# Nanobody design against 4-oxalocrotonate tautomerase

The target is 4-oxalocrotonate tautomerase from Actinomycetes. The site spans its N-terminal strand, a neighbouring helix and nearby loops, mixing hydrophobic and charged side chains. All structures and binding effects described here are predicted by computation, not measured in a laboratory.

Target sequence: MIVDCFAGRSVDAKRRLYREITERLEVLGIPADHVTVIVRDIPAASWGIRGGQAACDVDLGFTVDV

Starting nanobody: QVQLVESGGGLVQAGGSLRLSCTASGYTDSNTVYAWYRQAPGKERELVAAIFWNGYTNYADSVKGRFTISRDNTKNTVSLQMDSLKPEDTAVYYCNALAFSPIHGRLEDFWGQGTQVTVSS

A model of the two together, with the target as the first chain:
Amino acid sequence: MIVDCFAGRSVDAKRRLYREITERLEVLGIPADHVTVIVRDIPAASWGIRGGQAACDVDLGFTVDV
Amino acid sequence: QVQLVESGGGLVQAGGSLRLSCTASGYTDSNTVYAWYRQAPGKERELVAAIFWNGYTNYADSVKGRFTISRDNTKNTVSLQMDSLKPEDTAVYYCNALAFSPIHGRLEDFWGQGTQVTVSS
């Protein structure tokens, strides 16, 4: 499982994410030890959104948690 | 934001067939898992079937061999074909999407409103 995230989250936030993903997928029928999670941290400037704007130029309504 | 709209519920005789459909709109990533849940009166909601991004499927033991989950990514539709229906299958059926939010950095659940399935004996 490969996920793209806005960059800026702490290692502790990622540790919580890995646990949440594996637990939720296990309930749906994939064993936890069969799940590999790869997080790709993508800077806001590298997201093209809302009709071709860079995400660093757009108000997203929140701040990325560390 | 994912919106899910279910259709296809109704009344059917035991041994009959019914096909539920769920149309997803809004953002979904390539890791979205779709599922059908059901809840009978006086019972807890239970997982019926799940279909993963890679096509892997999982079924509750009570429906294996009778129900088939499928997805059509070109129409953003998830379907549950229900064959050999039994009165025990009577419940409200809910479409669920489990999707990763890049903005919030977490898994998020989205639910349809539910559709009633009634199997008479």

Numbering is sequential along each chain, with no antibody numbering scheme. Each trial mutates the nanobody and is compared with the best design so far.

## Trial 1: leucine 107 to lysine

This CDR3 mutation is predicted to be damaging and is dropped. Leu107 lies against the target's Glu20, Ile21 and Arg24, whereas the lysine variant yields no reliable pose. A positive charge may sit poorly beside that isoleucine and arginine.

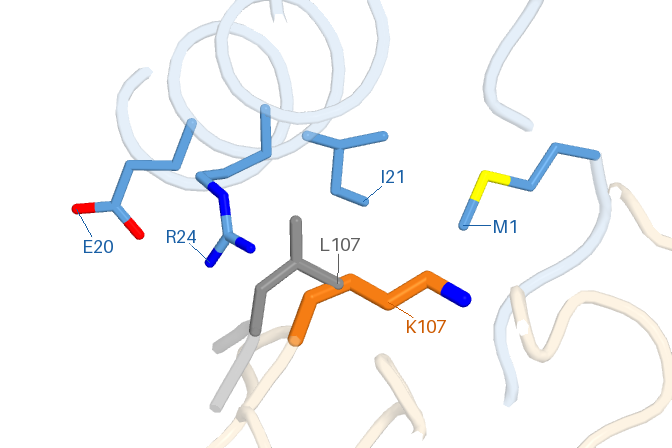
Leucine 107 to lysine near target Glu20, Ile21 and Arg24, with the old side chain gray, the new one orange and target residues blue. Dashes in these pictures mark polar contacts in a single prediction; only those that persist from model to model count as bonds in the text.

## Trial 2: asparagine 31 to proline, phenylalanine 52 to glutamine, leucine 107 to isoleucine

Together these are predicted to be damaging and are discarded. Originally, Asn31 in CDR1 hydrogen-bonds to the target's Ile2 backbone, and Phe52 in CDR2 covers target Leu25, Leu28 and Ile30. The variant cannot be placed with confidence, and no single mutation can be blamed.

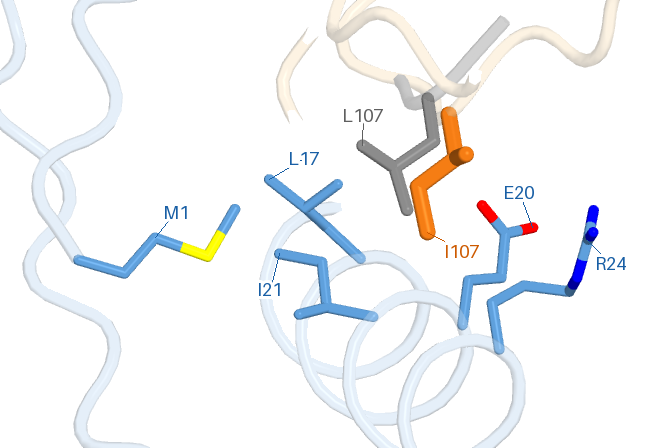
Leucine 107 to isoleucine near target Glu20, Ile21 and Arg24.

## Trial 3: tyrosine 56 to serine

Serine is predicted to be tolerated, but with no gain Tyr56 stays. The CDR2 ring rests against target Ile30, while serine makes no lasting contact, suggesting that this interaction contributes little.

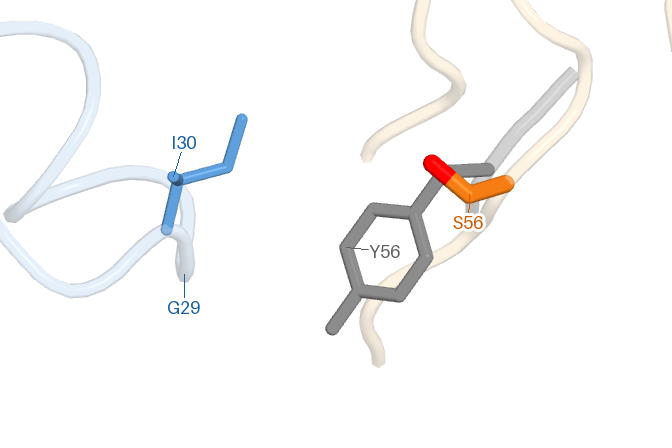
Tyrosine 56 to serine beside target Gly29 and Ile30.

## Trial 4: histidine 104 to leucine, glycine 105 to phenylalanine, arginine 106 to glycine

This CDR3 set is predicted to be advantageous and becomes the best design so far. The old residues only graze the target. Phe105 now nestles among target Cys5, Arg9, Ala13, Lys14 and Leu17, while Leu104 and Gly106 make little or no contact.

The loop gains backbone hydrogen bonds to target Arg9 and Glu20 and loses one to Phe6. Burial of the new ring is a plausible cause, though this trial does not isolate it.

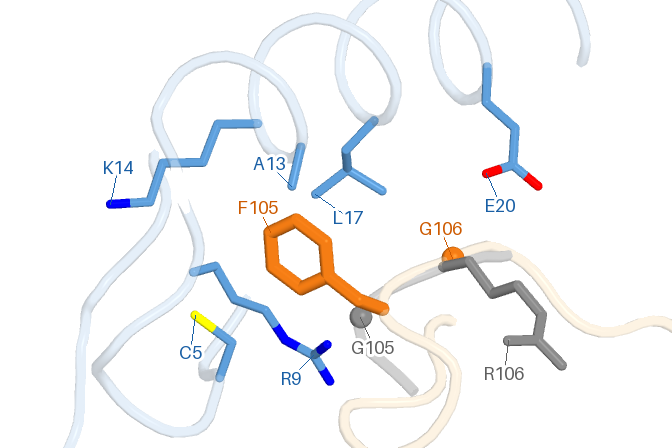
Glycine 105 to phenylalanine and arginine 106 to glycine, with target Cys5, Arg9, Ala13, Lys14, Leu17 and Glu20.

## Trial 5: proline 102 to lysine

The swap is predicted to be tolerated and is not adopted. Like proline, lysine in this CDR3 position touches target Trp47 and hydrogen-bonds to Arg9 through its backbone, though it loses target Phe6. A main-chain bond can survive a change of side chain, which may explain the tolerance.

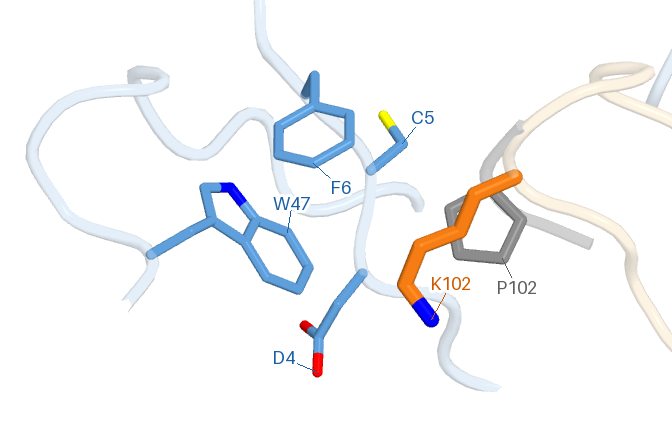
Proline 102 to lysine near target Phe6 and Trp47.

## Trial 6: isoleucine 103 to phenylalanine

Phenylalanine is predicted to be advantageous here and is carried forward. Ile103 in CDR3 contacts target Phe62, and the larger ring reaches Phe6 as well. Aromatic packing apparently outweighs the loss of backbone hydrogen bonds to target Arg9.

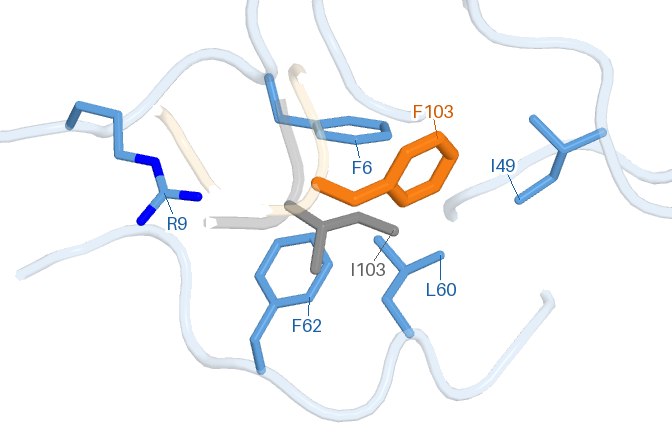
Isoleucine 103 to phenylalanine among target Phe6, Arg9 and Phe62.

## Trial 7: asparagine 31 to leucine, valine 33 to methionine, proline 102 to tryptophan

The combination is predicted to be severely damaging and is rejected. Leu31 loses asparagine's contact with target Met1 and its hydrogen bond to Ile2. Met33 still meets target Leu28, and Trp102 still meets Phe6 and Trp47, but the nanobody's Phe103 loses Phe6. Either the detached position 31 or crowding by tryptophan could be responsible.

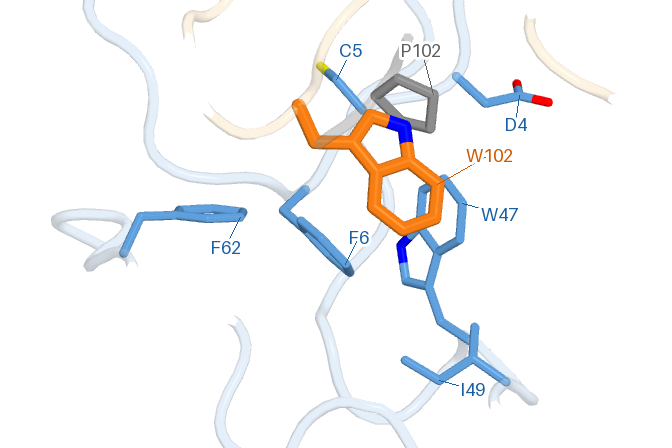
Proline 102 to tryptophan beside target Phe6 and Trp47.

## Trial 8: phenylalanine 52 to aspartate

Aspartate is predicted to be tolerated, and Phe52 is retained. The ring's contacts with target Leu25, Leu28 and Ile30 shrink to a brush with Ile30. Its neighbours may compensate: the nanobody's Trp53 reaches target Val35, and Tyr56 reaches Pro31 and His34.

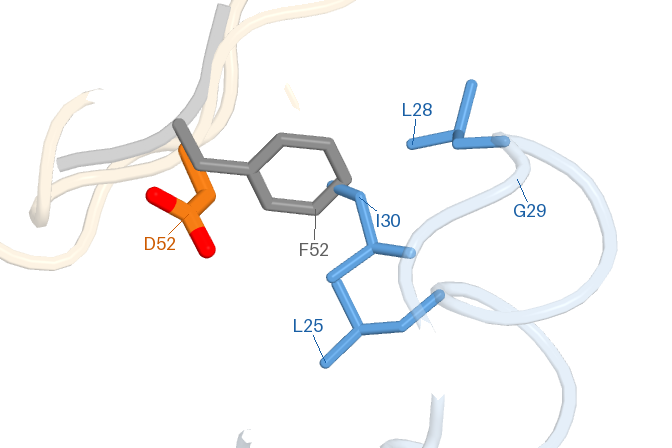
Phenylalanine 52 to aspartate near target Leu25, Leu28 and Ile30.

## Trial 9: phenylalanine 100 to tyrosine

Adding this hydroxyl in CDR3 is predicted to be advantageous, and the mutation is kept. The ring stays against target Val3 and Leu17, trades Cys5 for Asp4, and hydrogen-bonds to the Asp4 backbone. Tyrosine seems to suit a greasy spot bordered by exposed main chain. Nanobody residues 102 and 103 also regain backbone bonds to target Arg9.

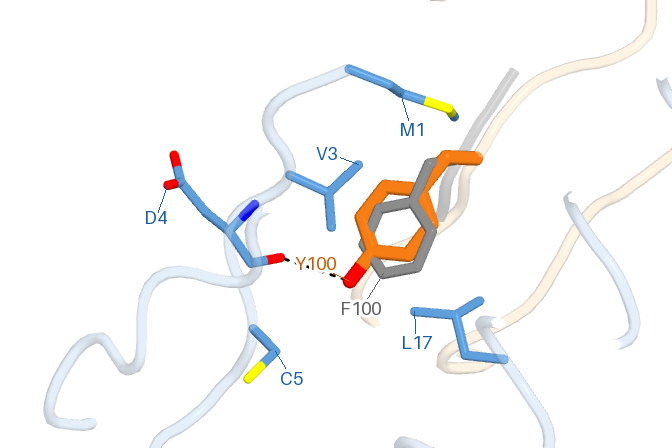
Phenylalanine 100 to tyrosine with target Val3, Asp4, Cys5 and Leu17.

## Trial 10: phenylalanine 105 to glycine

This reversion is predicted to be highly damaging, so Phe105 stays. Glycine vacates the pocket, only skimming target Arg9 and Leu17, and the nanobody's Tyr100 loses its bond to target Asp4. This single mutation supports the ring's role in trial 4.

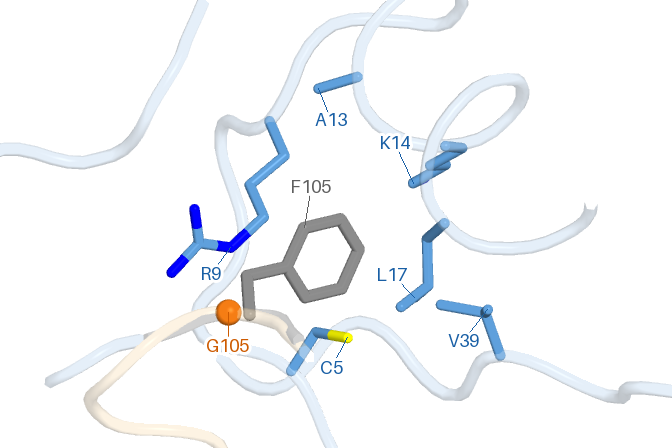
Phenylalanine 105 to glycine among target Cys5, Arg9, Ala13, Lys14 and Leu17.

## Trial 11: phenylalanine 103 to tyrosine, leucine 107 to phenylalanine, aspartate 109 to leucine

As a group these are predicted to be damaging, and none is kept. Tyr103 holds target Phe6 but loses Ile49 and Phe62. Phe107 gains target Met1 and Leu17 but leaves Arg24, and Leu109 cannot form aspartate's salt bridge to that arginine. Both the aromatic and the ionic losses may contribute.

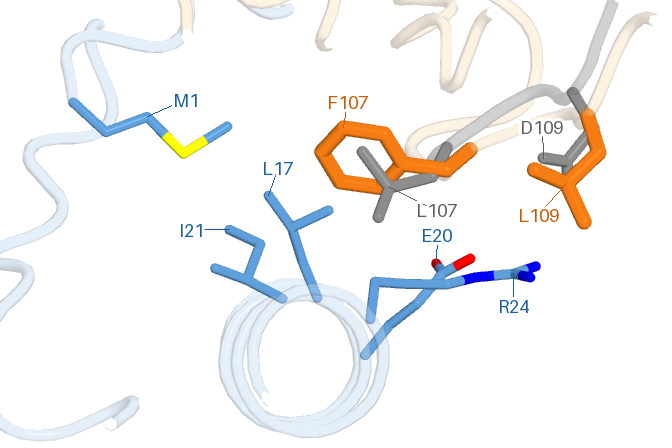
Leucine 107 to phenylalanine and aspartate 109 to leucine near target Glu20, Ile21 and Arg24.

## Trial 12: alanine 50 to glycine, asparagine 58 to aspartate, leucine 98 to phenylalanine

These mutations are predicted to be very damaging and are set aside. In CDR2, Gly50 loses target Leu28, and Asp58 loses asparagine's hydrogen bond to the Leu28 backbone, perhaps because a carboxylate cannot donate one. In CDR3, Phe98 extends from target Arg24 to Leu25 and Leu28, possibly displacing the nanobody's Val33, which also loses Leu28.

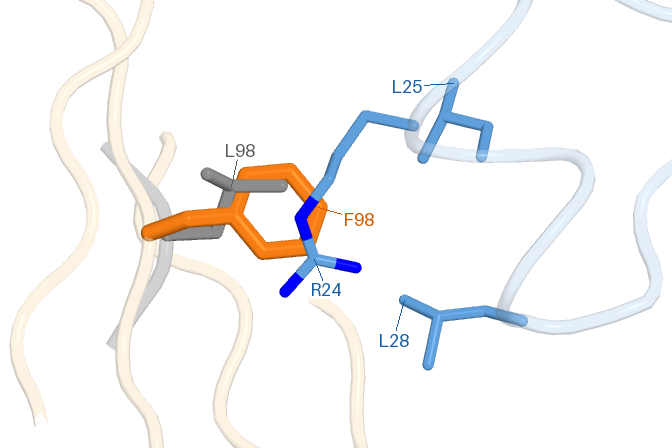
Leucine 98 to phenylalanine against target Arg24, Leu25 and Leu28.

## Trial 13: threonine 28 to leucine, asparagine 31 to tyrosine, phenylalanine 52 to aspartate

The trio is predicted to be advantageous and is adopted. Nanobody position 28 has no stable contact before or after. Tyr31 lies against target Met1 and Ile2, replacing asparagine's hydrogen bond with packing. Asp52 again gives up the ring's contacts as its neighbours reach target Pro31 and Val35. Since aspartate alone was neutral earlier, Tyr31 is a plausible but unproven source of the gain.

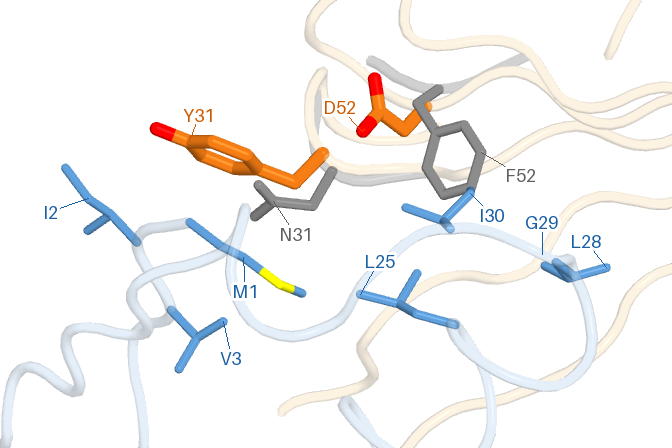
Asparagine 31 to tyrosine and phenylalanine 52 to aspartate, with target Met1, Ile2, Leu28 and Ile30.

## Trial 14: tyrosine 100 to aspartate

Aspartate here is predicted to be damaging, and Tyr100 remains. The short acid touches target Met1 and Val3 but loses Leu17 and the Asp4 hydrogen bond. Polarity apparently cannot substitute for the ring's reach and hydrophobic surface.

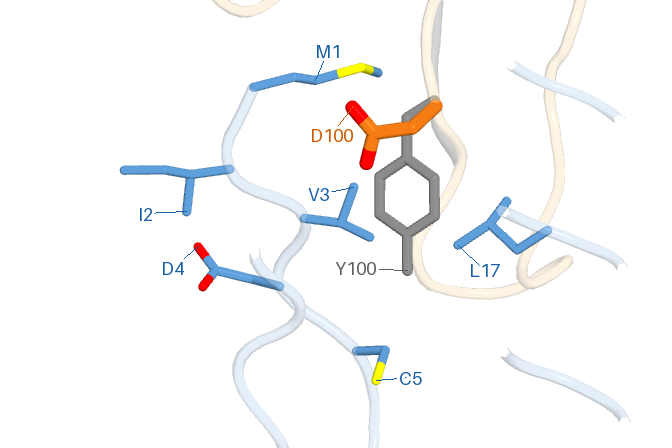
Tyrosine 100 to aspartate near target Met1, Val3, Asp4 and Leu17.

## Trial 15: alanine 35 to isoleucine

This CDR1 mutation is predicted to be tolerated and is not carried forward. Isoleucine presses against target Leu28, which alanine only brushes, but the nanobody's Val33 and Ala50 lose that leucine. The added bulk seems merely to redistribute contacts.

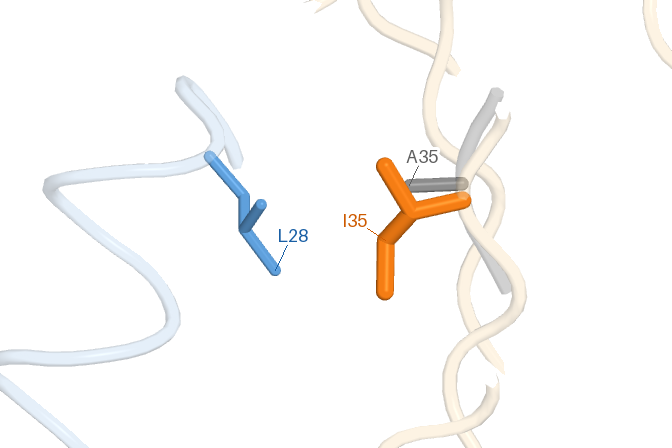
Alanine 35 to isoleucine beside target Leu28.

## Trial 16: phenylalanine 105 to valine

Valine is predicted to be damaging, so the ring is kept. Of phenylalanine's partners only target Arg9 remains, and the loop loses backbone bonds to target Arg9 and Glu20. Though hydrophobic, valine is probably too short for this pocket.

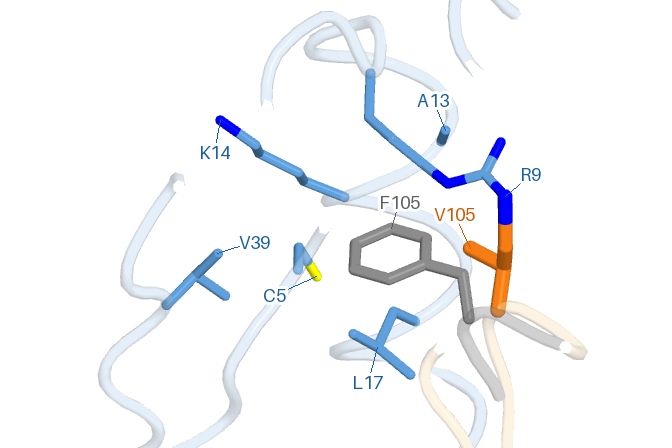
Phenylalanine 105 to valine among target Cys5, Arg9, Ala13, Lys14 and Leu17.

## Trial 17: phenylalanine 103 to alanine, phenylalanine 105 to methionine, leucine 107 to phenylalanine

This set is predicted to be strongly damaging and is discarded. Ala103 abandons target Phe6 and Phe62, Met105 misses Cys5 and Ala13, and Phe107 leaves Arg24. Thinner packing along CDR3 is the likely cause, although the individual effects cannot be separated.

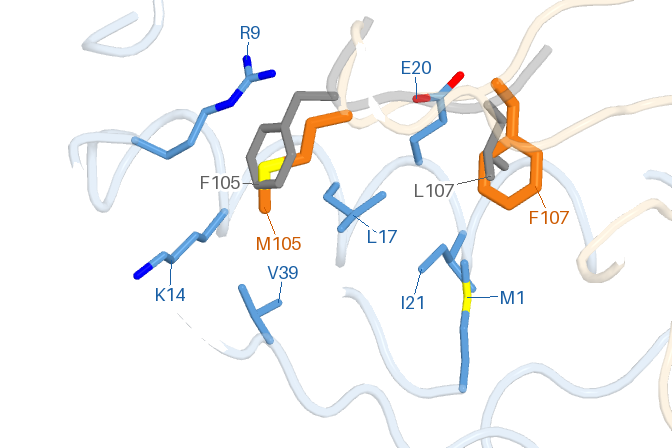
Phenylalanine 105 to methionine and leucine 107 to phenylalanine, with target Arg9, Lys14, Leu17, Glu20 and Ile21.

## Trial 18: tyrosine 56 to phenylalanine

Removing the hydroxyl is predicted to be tolerated, and Tyr56 stays. The ring keeps target Ile30 and Pro31 but loses His34. As with serine, the result suggests a permissive position.

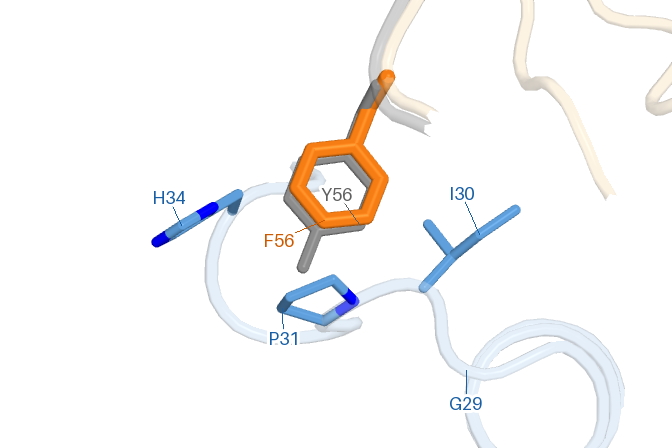
Tyrosine 56 to phenylalanine near target Ile30, Pro31 and His34.

## The resulting design

The best design overall comes from trial 13 and includes the mutations of trials 4, 6 and 9. It is predicted to be far better than the start, with moderate confidence in the modelled interface.

Final nanobody: QVQLVESGGGLVQAGGSLRLSCTASGYLDSYTVYAWYRQAPGKERELVAAIDWNGYTNYADSVKGRFTISRDNTKNTVSLQMDSLKPEDTAVYYCNALAYSPFLFGLEDFWGQGTQVTVSS

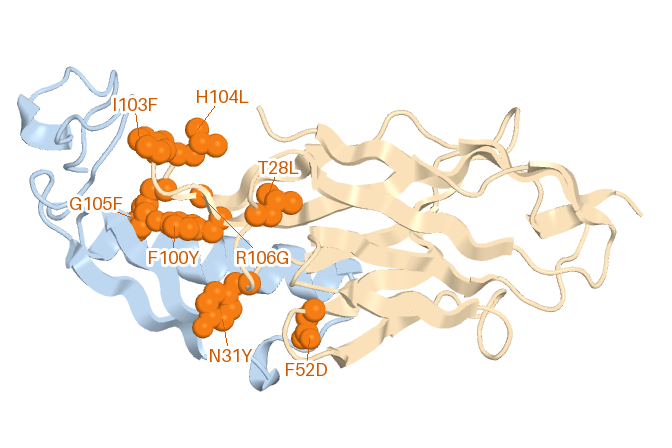
The final complex, with the target pale blue, the nanobody pale orange and side chains that differ from the start as orange spheres.

## What this target wants from a binder

The predictions favor an aromatic CDR3: Phe105 filling the pocket between target Cys5 and Leu17, Phe103 against target Phe6 and Phe62, and Tyr100 combining packing with a hydrogen bond to the target's Asp4 backbone. They disfavor small residues at 105, aspartate at 100 and lysine in place of Leu107.

With evidence only from combined mutations, they also favor Tyr31 against the target's N-terminus, Asp109 paired with target Arg24, and keeping Ala50, Asn58 and Leu98 around target Leu28 and Arg24. Nanobody positions 35, 52, 56 and 102 each accept at least one substitution with little predicted effect.